A binder for the protein with UniProt accession B1L550 faced a chemically mixed site, where aliphatic and charged side chains lay together on a helix bordered by polar loops. Covering such a surface displaces water from oily and polar groups alike, and the problem was to profit from the burial without leaving polar groups unpartnered. All structures and binding outcomes described here came from computation and are plausible estimates, not measurements.

Target sequence: MRLPEELLERARDIHSEAPSHRIKLDRVGSFGLKVPVEFKGFLLLAEADVWVSLPEGRRGVDLSRQVEAIYELSNPPKDPFSLCREAAISLLEKLNYADSSGVSIRFDAPLQDGESLKYYGVEISSIASDEIINKIRVEILGMTACPCTAELIRAYKSSEIAATHTQRSLGILEVSTKAEHPDPDKLASIIERAMSSPLRTYTKRPDEGGLVIRSLSNARLAEDVVREMIHLFLEEFGHLPEDTHILAAVRSMESVHMHDIYAERSFSLDEIRKEISSH

Starting minibinder sequence: SLTIRVRVIIYGKEVTIMIYFHGISEEVKEKVLEKLLEEIRKIAEELGVTIEYTIYVYNGEIDVAIYVKGDDPEKLLEAIARIIELAAELAKKLGDPELAKELKERAKEYIERLEKREE

Modelled complex:
């Protein structure tokens, strides 16, 4: 049923009124929108959140304009990074009372894995005001092998036995910068290279054996996985602005424990360079 | 009453300038838009930057988004300053010299940034 449009002339515009409590809001938005994106030749279903700031003198946000801002730009499907930035700017165009806007887009990114694909998690955002701040979070699973148990077993049987427990570990890199979003494939590669071994969609027995041997030869503490992630990140992305902020983390689902192990470091590029150069 | 508000968003080689024209009488809206669009075309030619725009009309008010692209950051800063000065000129012609003065002071901030980069 469609109501008569003549009612618009008689109804109050609730959104433009002053609120009874004059309190500004930092984020008023539409969350969990489904949007199509085109990423590296793939058409993917993504999930998006859009929001704006709301000044203390305005009662509400025109939520249909928020949805319009991103949906107008999502057809035809396009690159998620451009969509994210352009939608954040469009929110400020369509909602002229806002001081800032934000868009986040989440999707599973395909990664070539031999003859097959595997996927890793990506969340990007753009926050617009008088500048744009871009953020990207990448999450990918890898294999870690415990060096402490490996050393104990080596000492027990000398060179006759090479064994330790292995487990899946979730690696996380998060980058906030005024530059363009870093390439998520490069971030995922950094995480995988810091692990003891990458995970595969499937392997045949000879290749599986090689993977296990590789992981044992590259056993690492969760702490050292994080340190290696930081080292590799600086090699690849040390050119980003000095105020770029990074979080590197690992959550290891230890196969011999009922609980997970977690390691994390956050830093700015300026901060970490000073720390490294002081040694 | 008349308000002209300007927002500037700088991202790399792209600048978005939003000009919100509120409180303009119906008689002069078309002339204000024509003058604005004519002058931003001249600015684009003189500075060698690309300018596109979108005009929004909401509740009878006019909002203009101006998209400036160029490879030279100094030309981008100059484009920003000149577009804000154009808004100031329009405010003066619309009978609000105090608003024009505020906008001219905004434009000076970008000229000062330009002078710092040249040093």
């Amino acid at each position: 049923m469609r109501l008569p449009e003549e009612l618009l002339e008689r109804a109050r515009d609730i959104h433009s009124e002053a609120p009874s409590h004059r309190i500004k809001l930092d984020r008023v938005g539409s969350f969990g929108l489904k949007v199509p994106v085109e990423f590296k030749g793939f058409l993917l279903l993504a999930e998006a959140d859009v929001w704006v700031s709301l000044p203390e003198g305005r009662r509400g946000v025109d939520l249909s304009r928020q949805v319009e801002a991103i949906y107008e730009l999502s057809n035809p499907p396009k690159d998620p990074f451009s969509l994210c930035r352009e939608a954040a700017i469009s929110l400020l165009e369509k909602l002229n009372y806002a001081d800032s806007s934000g868009v986040s887009i989440r999707f599973d990114a395909p990664l070539q894995d031999g003859e097959s694909l595997k996927y890793y998690g990506v969340e990007i955002s753009s926050i617009a005001s008088d500048e744009i701040i871009n953020k990207i979070r990448v999450e990918i699973l890898g294999m870690t092998a415990c060096p402490c148990t490996a050393e104990l077993i080596r000492a027990y049987k000398s060179s006759e036995i090479a064994a330790t427990h292995t487990q899946r570990s979730l690696g996380i890199l998060e980058v906030s910068t005024k530059a363009e979003h870093p390439d998520p494939d490069k971030l995922a590669s950094i995480i995988e290279r810091a692990m003891s071994s990458p995970l595969r969609t499937y392997t045949k027995r000879p290749d599986e054996g090689g993977l296990v041997i590789r992981s044992l030869s590259n056993a690492r503490l969760a702490e050292d996985v994080v340190r290696e992630m930081i080292h590799l990140f600086l090699e690849e992305f040390g050119h980003l602005p000095e105020d770029t902020h990074i979080l590197a983390a690992v959550r290891s689902m230890e196969s011999v424990h009922m609980h997970d192990i977690y390691a994390e470091r956050s830093f700015s590029l300026d901060e970490i360079r000073k720390e490294i150069s002081s040694h | 009453s008349l308000t002209i508000r300007v927002r500037v968003i700088i991202y790399g080689k792209e600048v978005t300038i939003m000009i919100y024209f509120h409180g303009i009488s119906e008689e002069v809206k078309e002339k204000v838009l024509e003058k604005l669009l004519e002058e931003i075309r001249k600015i684009a030619e003189e500075l060698g930057v690309t300018i596109e725009y979108t005009i929004y009309v909401y509740n009878g008010e006019i909002d203009v988004a101006i998209y400036v692209k160029g490879d030279d950051p100094e030309k981008l800063l100059e484009a920003i300053a000149r577009i804000i000065e154009l808004a100031a000129e329009l405010a003066k012609k619309l009978g609000d010299p105090e608003l024009a003065k505020e906008l001219k002071e905004r434009a000076k901030e970008y000229i000062e940034r330009l002078e710092k980069r040249e040093e």

The 119-residue binder met the target with four β-strands. Each candidate was made from, and compared with, the best design up to that point, called the reference.

## Candidate 1: positions 5 and 16

The binder's arginine 5 was changed to valine and its threonine 16 to valine. Arg5, on the first strand, had hydrogen-bonded to the backbone of target Asn96, while Thr16, on the second, had rested against target Ile89. Carrying both substitutions, the modelled complex appeared less stable than the reference, and neither was kept.

Val16 still met Ile89, but Val5 found no lasting partner. Binder Arg7 lost its bond to the backbone of target Asp99, and binder Tyr56 moved from target Glu93 to target Arg65. Since a valine side chain cannot donate hydrogen bonds, position 5 was a plausible source of the loss, although it was not tested alone.

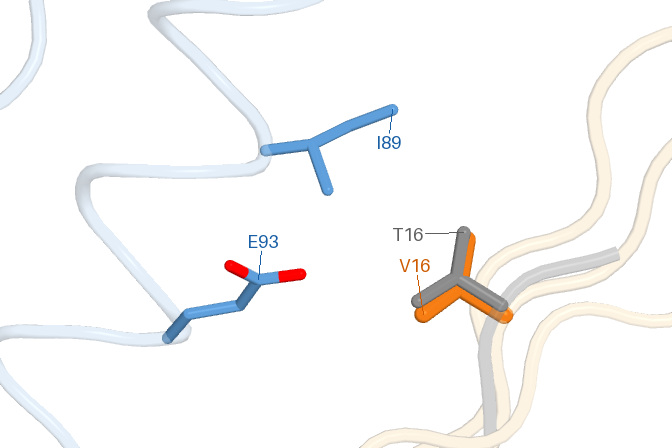
Threonine 16 to valine, with the old side chain in gray, the new one in orange, and target Ile89 and Glu93 in blue. Each close-up shows one of several predicted models, with close polar atoms joined by dashes; some don't hold up in repeat predictions, and the text doesn't count them.

## Candidate 2: positions 16 and 18

Threonine 16 to histidine was paired with methionine 18 to leucine on the binder's second strand. Thr16 had touched target Ile89, and Met18 had lain against target Leu92 and Glu93. This variant behaved in the prediction as a slightly compromised binder and was set aside.

Both new residues kept their predecessors' partners. Elsewhere, hydrogen bonds formed to target Lys94 and Asn96, but binder Tyr67 left Glu93 and binder Arg7 released the backbone of target Asp99. These losses may have narrowly outweighed the gains.

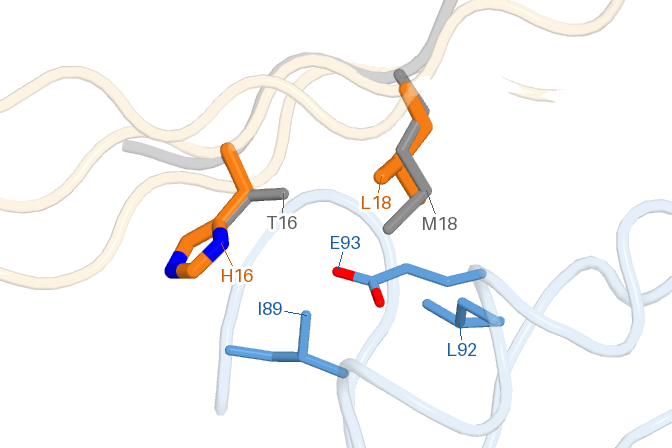
Methionine 18 to leucine and threonine 16 to histidine, beside target Ile89, Leu92 and Glu93.

## Candidate 3: positions 18 and 58

The binder's methionine 18 was changed to tryptophan and its tyrosine 58 to glutamate. Met18 had covered target Leu92 and Glu93, and Tyr58, on the third strand, had leaned on target Arg65. After these substitutions, the binder was predicted to bind far more loosely, and the reference stood.

The binder could not be placed reliably on the target, so no contacts explained the result. Crowding by the indole or loss of the tyrosine's packing might have contributed.

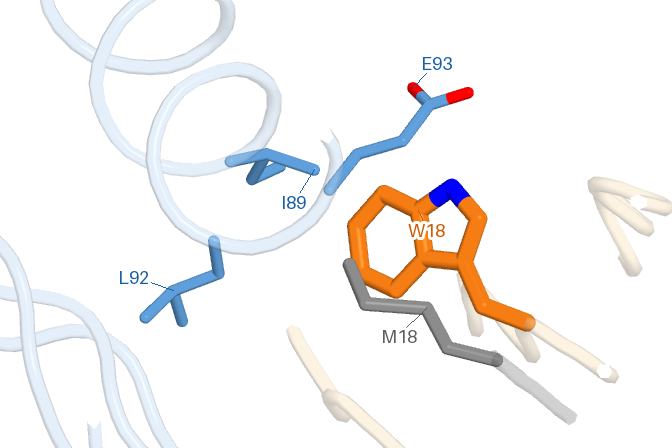
Methionine 18 to tryptophan, with target Ile89, Leu92 and Glu93.

## Candidate 4: positions 16 and 18

Threonine 16 to tryptophan was combined with methionine 18 to phenylalanine. The binder's threonine had contacted target Ile89, and its methionine target Leu92 and Glu93. Following these substitutions, predicted binding was enhanced, and this candidate became the reference.

Both rings lay against Ile89, and Phe18 also met Glu93. Binder Ile9 reached Leu92, while binder Arg7 and Tyr20 gained hydrogen bonds to the target backbone at Asn96 and Glu93, respectively. Fuller burial of the helix's aliphatic patch probably outweighed the contacts lost elsewhere, though neither substitution could be credited alone.

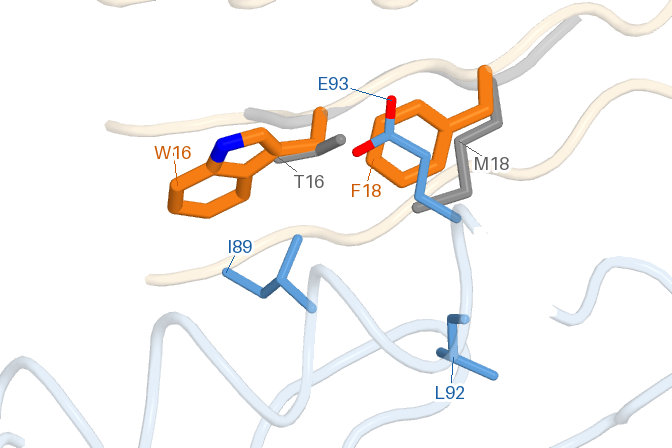
Methionine 18 to phenylalanine and threonine 16 to tryptophan, beside target Ile89, Leu92 and Glu93.

## Candidate 5: position 10

Isoleucine 10, on the binder's first strand, was changed to lysine. Its backbone had hydrogen-bonded to that of target Asp130. With lysine in place, the computed complex appeared slightly less stable than the reference, so isoleucine was retained.

The backbone bond, which did not involve the side chain, persisted, and binder Tyr56 and Tyr58 gained hydrogen bonds to the target. The contacts did not account for the small decline.

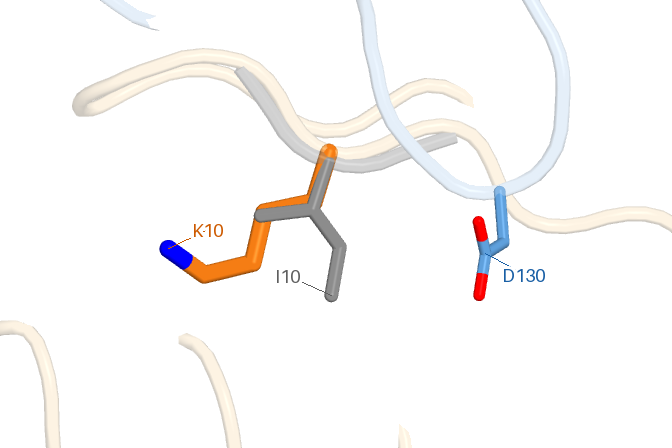
Isoleucine 10 to lysine, next to target Asp130.

## Candidate 6: position 65

Alanine 65 to histidine altered a residue on the binder's fourth strand that had only grazed target Glu93. The variant was modelled as a compromised binder and was not carried forward.

His65 pressed against Glu93 and hydrogen-bonded to it, but binder Tyr20 lost its bond to that residue's backbone. A rigid, largely neutral imidazole may have offered too little to repay the disturbance.

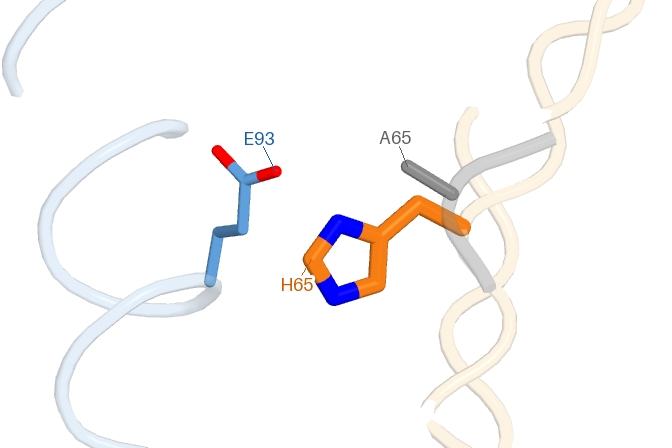
Alanine 65 to histidine, next to target Glu93.

## Candidate 7: position 65

The binder's alanine 65, with its marginal contact to target Glu93, was next changed to lysine. After this substitution, the binder was expected to bind about as before, and the reference was unchanged.

Lys65 lay along Glu93 and formed a salt bridge with it, and binder Arg5 gained a hydrogen bond to target Asn96. The cost of desolvating and ordering a flexible lysine may have cancelled the attraction.

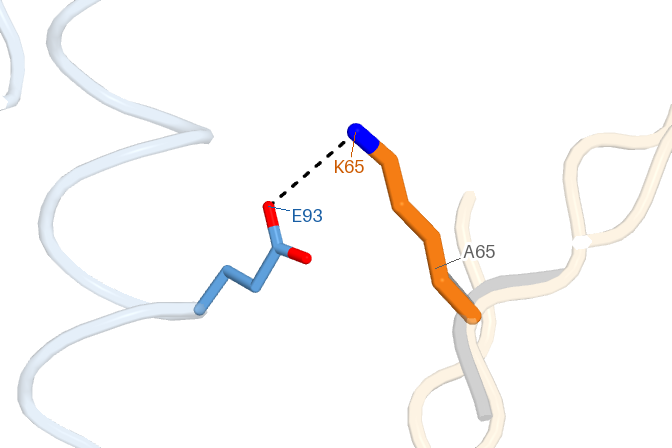
Alanine 65 to lysine, next to target Glu93.

## Candidate 8: position 65

Alanine 65 to arginine replaced the same binder methyl group at the edge of target Glu93. Following this substitution, computed binding was enhanced, and the arginine entered the reference.

Like lysine, it packed against Glu93 and formed a salt bridge, here with no other contact changing. Its planar guanidinium can engage both oxygens of a carboxylate, which might explain why it helped where lysine's equal charge had not.

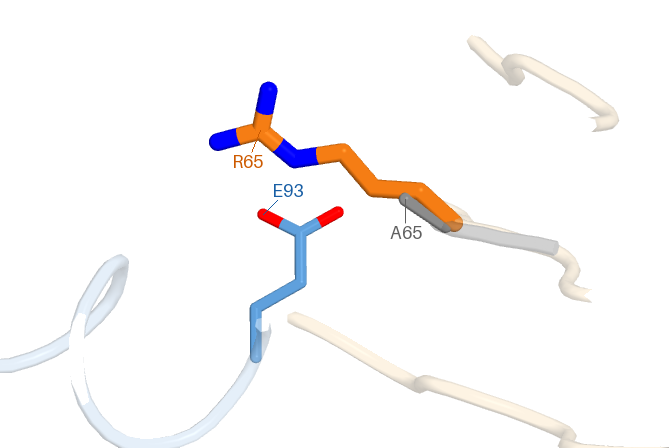
Alanine 65 to arginine, next to target Glu93.

## Candidate 9: position 63

Aspartate 63, on the binder's fourth strand, was changed to glycine. It had hydrogen-bonded to target Asn96 in the starting design but had no persistent target partner in the reference. Carrying glycine, the modelled complex appeared about as stable as the reference, which was retained.

Gly63 likewise made no lasting contact. Binder Arg5 and Ile9 added contacts, while binder Tyr11 parted from target Glu180. The aspartate seemed to have been contributing little.

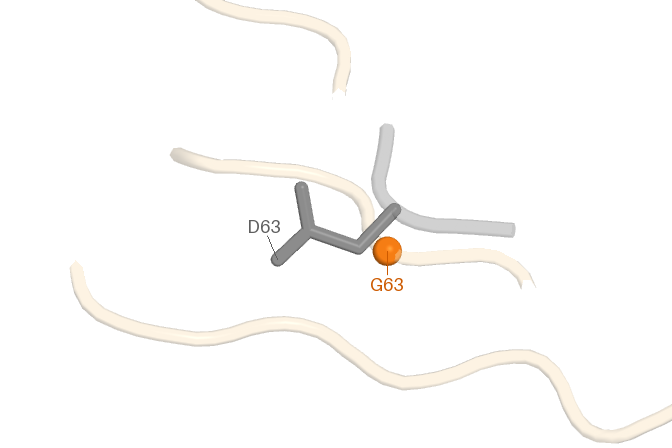
Aspartate 63 to glycine, with no target residue near enough to be drawn.

## Candidate 10: position 18

Phenylalanine 18 to asparagine exchanged the binder ring spanning target Ile89 and Glu93 for an amide. This variant behaved as a poorer binder in the prediction, and phenylalanine stayed.

Asn18 merely brushed Glu93, binder Ile9 lost Ile89, and binder Tyr20 lost its bond to the Glu93 backbone. A small polar residue probably left the helix poorly covered, and new contacts from binder Arg5, including a salt bridge to target Asp99, apparently did not compensate.

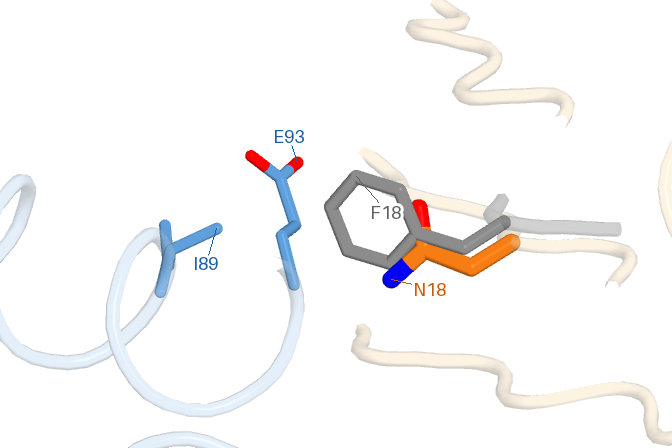
Phenylalanine 18 to asparagine, beside target Ile89 and Glu93.

## Candidate 11: position 63

The binder's aspartate 63, still without a regular target contact, was changed to arginine. After this substitution, the binder was predicted to bind more tightly and became the reference.

Arg63 hydrogen-bonded to the backbone of target Glu93 and Lys94. Binder Arg7 also gained a bond to the backbone of target Leu92, and binder Glu61 one to target Asn96. Carbonyls at the end of a helix often lack partners, and arginine plausibly supplied the reach and donors that aspartate and glycine could not.

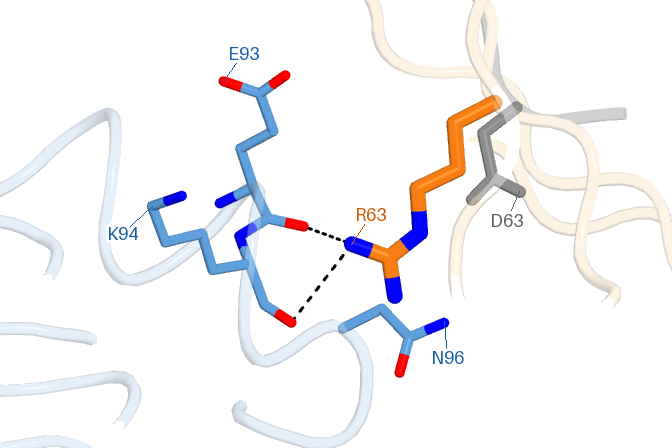
Aspartate 63 to arginine, with target Glu93, Lys94 and Asn96.

## Candidate 12: position 11

Tyrosine 11, on the binder's first strand, was changed to glutamine. It had nestled among target Arg85, Ile132 and Glu180 and hydrogen-bonded to target Asn134. Following the substitution, predicted binding was reduced, and tyrosine was kept.

Gln11 touched Ile132 and hydrogen-bonded to Arg85 but lost Asn134 and Glu180, while binder Ile9 left target Ile89. Binder Glu14 and Trp16 gained contacts with Arg85, yet these apparently could not replace a ring that both filled the space and positioned a hydroxyl.

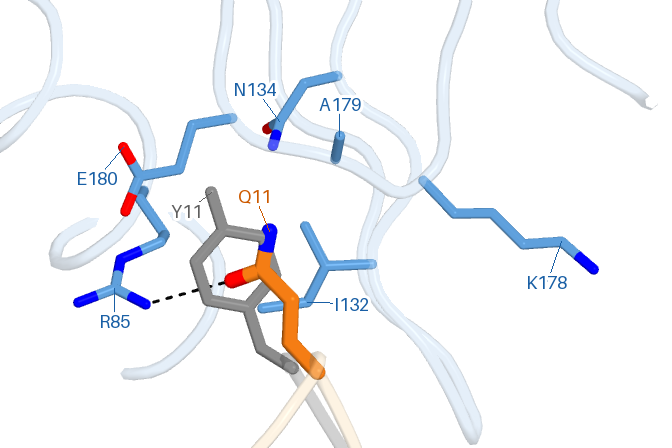
Tyrosine 11 to glutamine, among target residues including Arg85, Ile132, Asn134 and Glu180.

## Candidate 13: positions 10 and 11

Isoleucine 10 to asparagine accompanied tyrosine 11 to arginine. Binder Ile10 had shared a backbone hydrogen bond with target Asp130, and binder Tyr11 had engaged target Arg85, Ile132, Asn134 and Glu180. Carrying this pair, the computed complex appeared less stable than the reference, and both were discarded.

Asn10 preserved the backbone bond. Arg11 touched Ile132 and formed a salt bridge with Glu180, but lost Asn134 and brought its positive charge close to Arg85. Repulsion and loss of the ring were likely causes, although a contribution from position 10 could not be excluded.

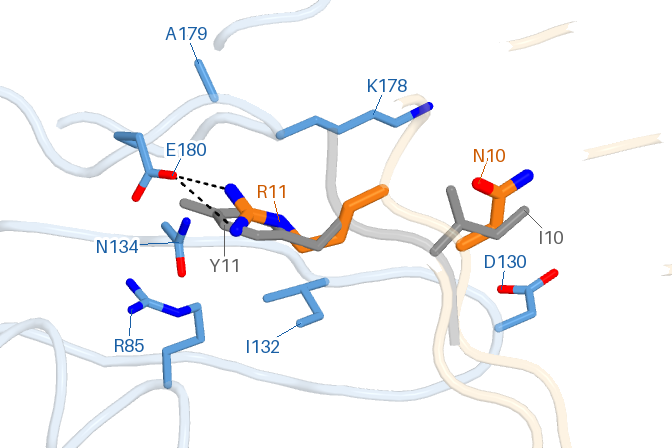
Tyrosine 11 to arginine and isoleucine 10 to asparagine, among target residues including Arg85, Asp130, Ile132, Asn134 and Glu180.

## Candidate 14: position 65

The binder's arginine 65, which had packed against target Glu93 in a salt bridge, was changed to histidine. The variant behaved in the model as a compromised binder, so arginine remained.

His65 kept the packing but offered a hydrogen bond in place of the ion pair, and binder Arg7 lost its bond to the backbone of target Leu92. Because histidine had also fared worse than alanine, awkward fit probably added to the loss of charge.

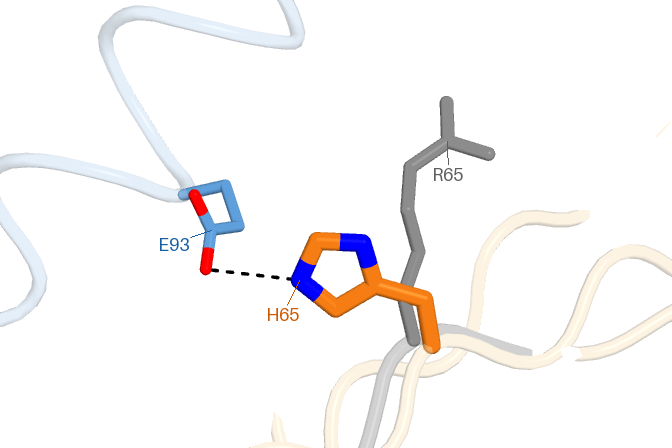
Binder arginine 65 to histidine, next to target Glu93.

## The resulting interface

Candidate 11 was the best design overall, carrying threonine 16 to tryptophan, methionine 18 to phenylalanine, aspartate 63 to arginine and alanine 65 to arginine. Its interface was modelled with confidence, and it was predicted to bind far better than the starting design.

Final sequence: SLTIRVRVIIYGKEVWIFIYFHGISEEVKEKVLEKLLEEIRKIAEELGVTIEYTIYVYNGEIRVRIYVKGDDPEKLLEAIARIIELAAELAKKLGDPELAKELKERAKEYIERLEKREE

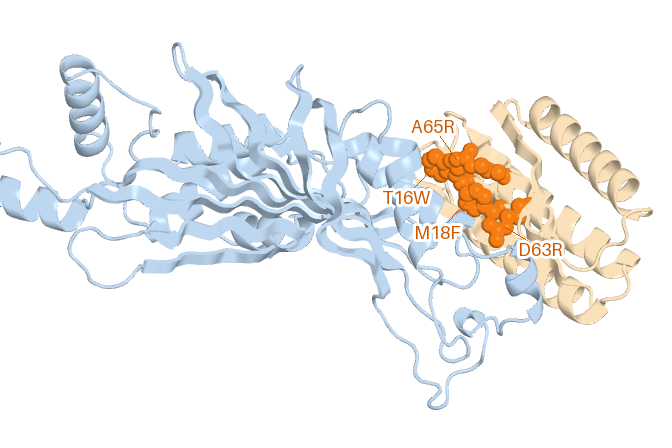
The final complex, with the target in pale blue, the binder in pale orange, and side chains that differ from the start as orange spheres.

The predictions favored a binder that covered target Ile89 and Leu92 with hydrophobic side chains, here Ile9, Trp16 and Phe18, and offered hydrogen-bond donors to the target backbone between Leu92 and Ala98, here Arg5, Arg7, Tyr20 and Arg63. Arginine at binder position 65 was the preferred partner for the target Glu93 carboxylate. Tyrosine at binder position 11 suited the surface around target Ile132 and Asn134, next to the backbone bond made by Ile10, while binder Tyr56 and Tyr58 engaged target Glu93 and Arg65, respectively.

The predictions disfavored a small polar residue at binder position 18, histidine at 65 and replacement of the ring at 11. They also weighed against the paired valines at 5 and 16 and, most strongly, tryptophan at 18 combined with glutamate at 58. A new salt bridge or hydrogen bond was not sufficient in itself, and the favored polar additions were long, well-placed donors that left the aromatic packing intact.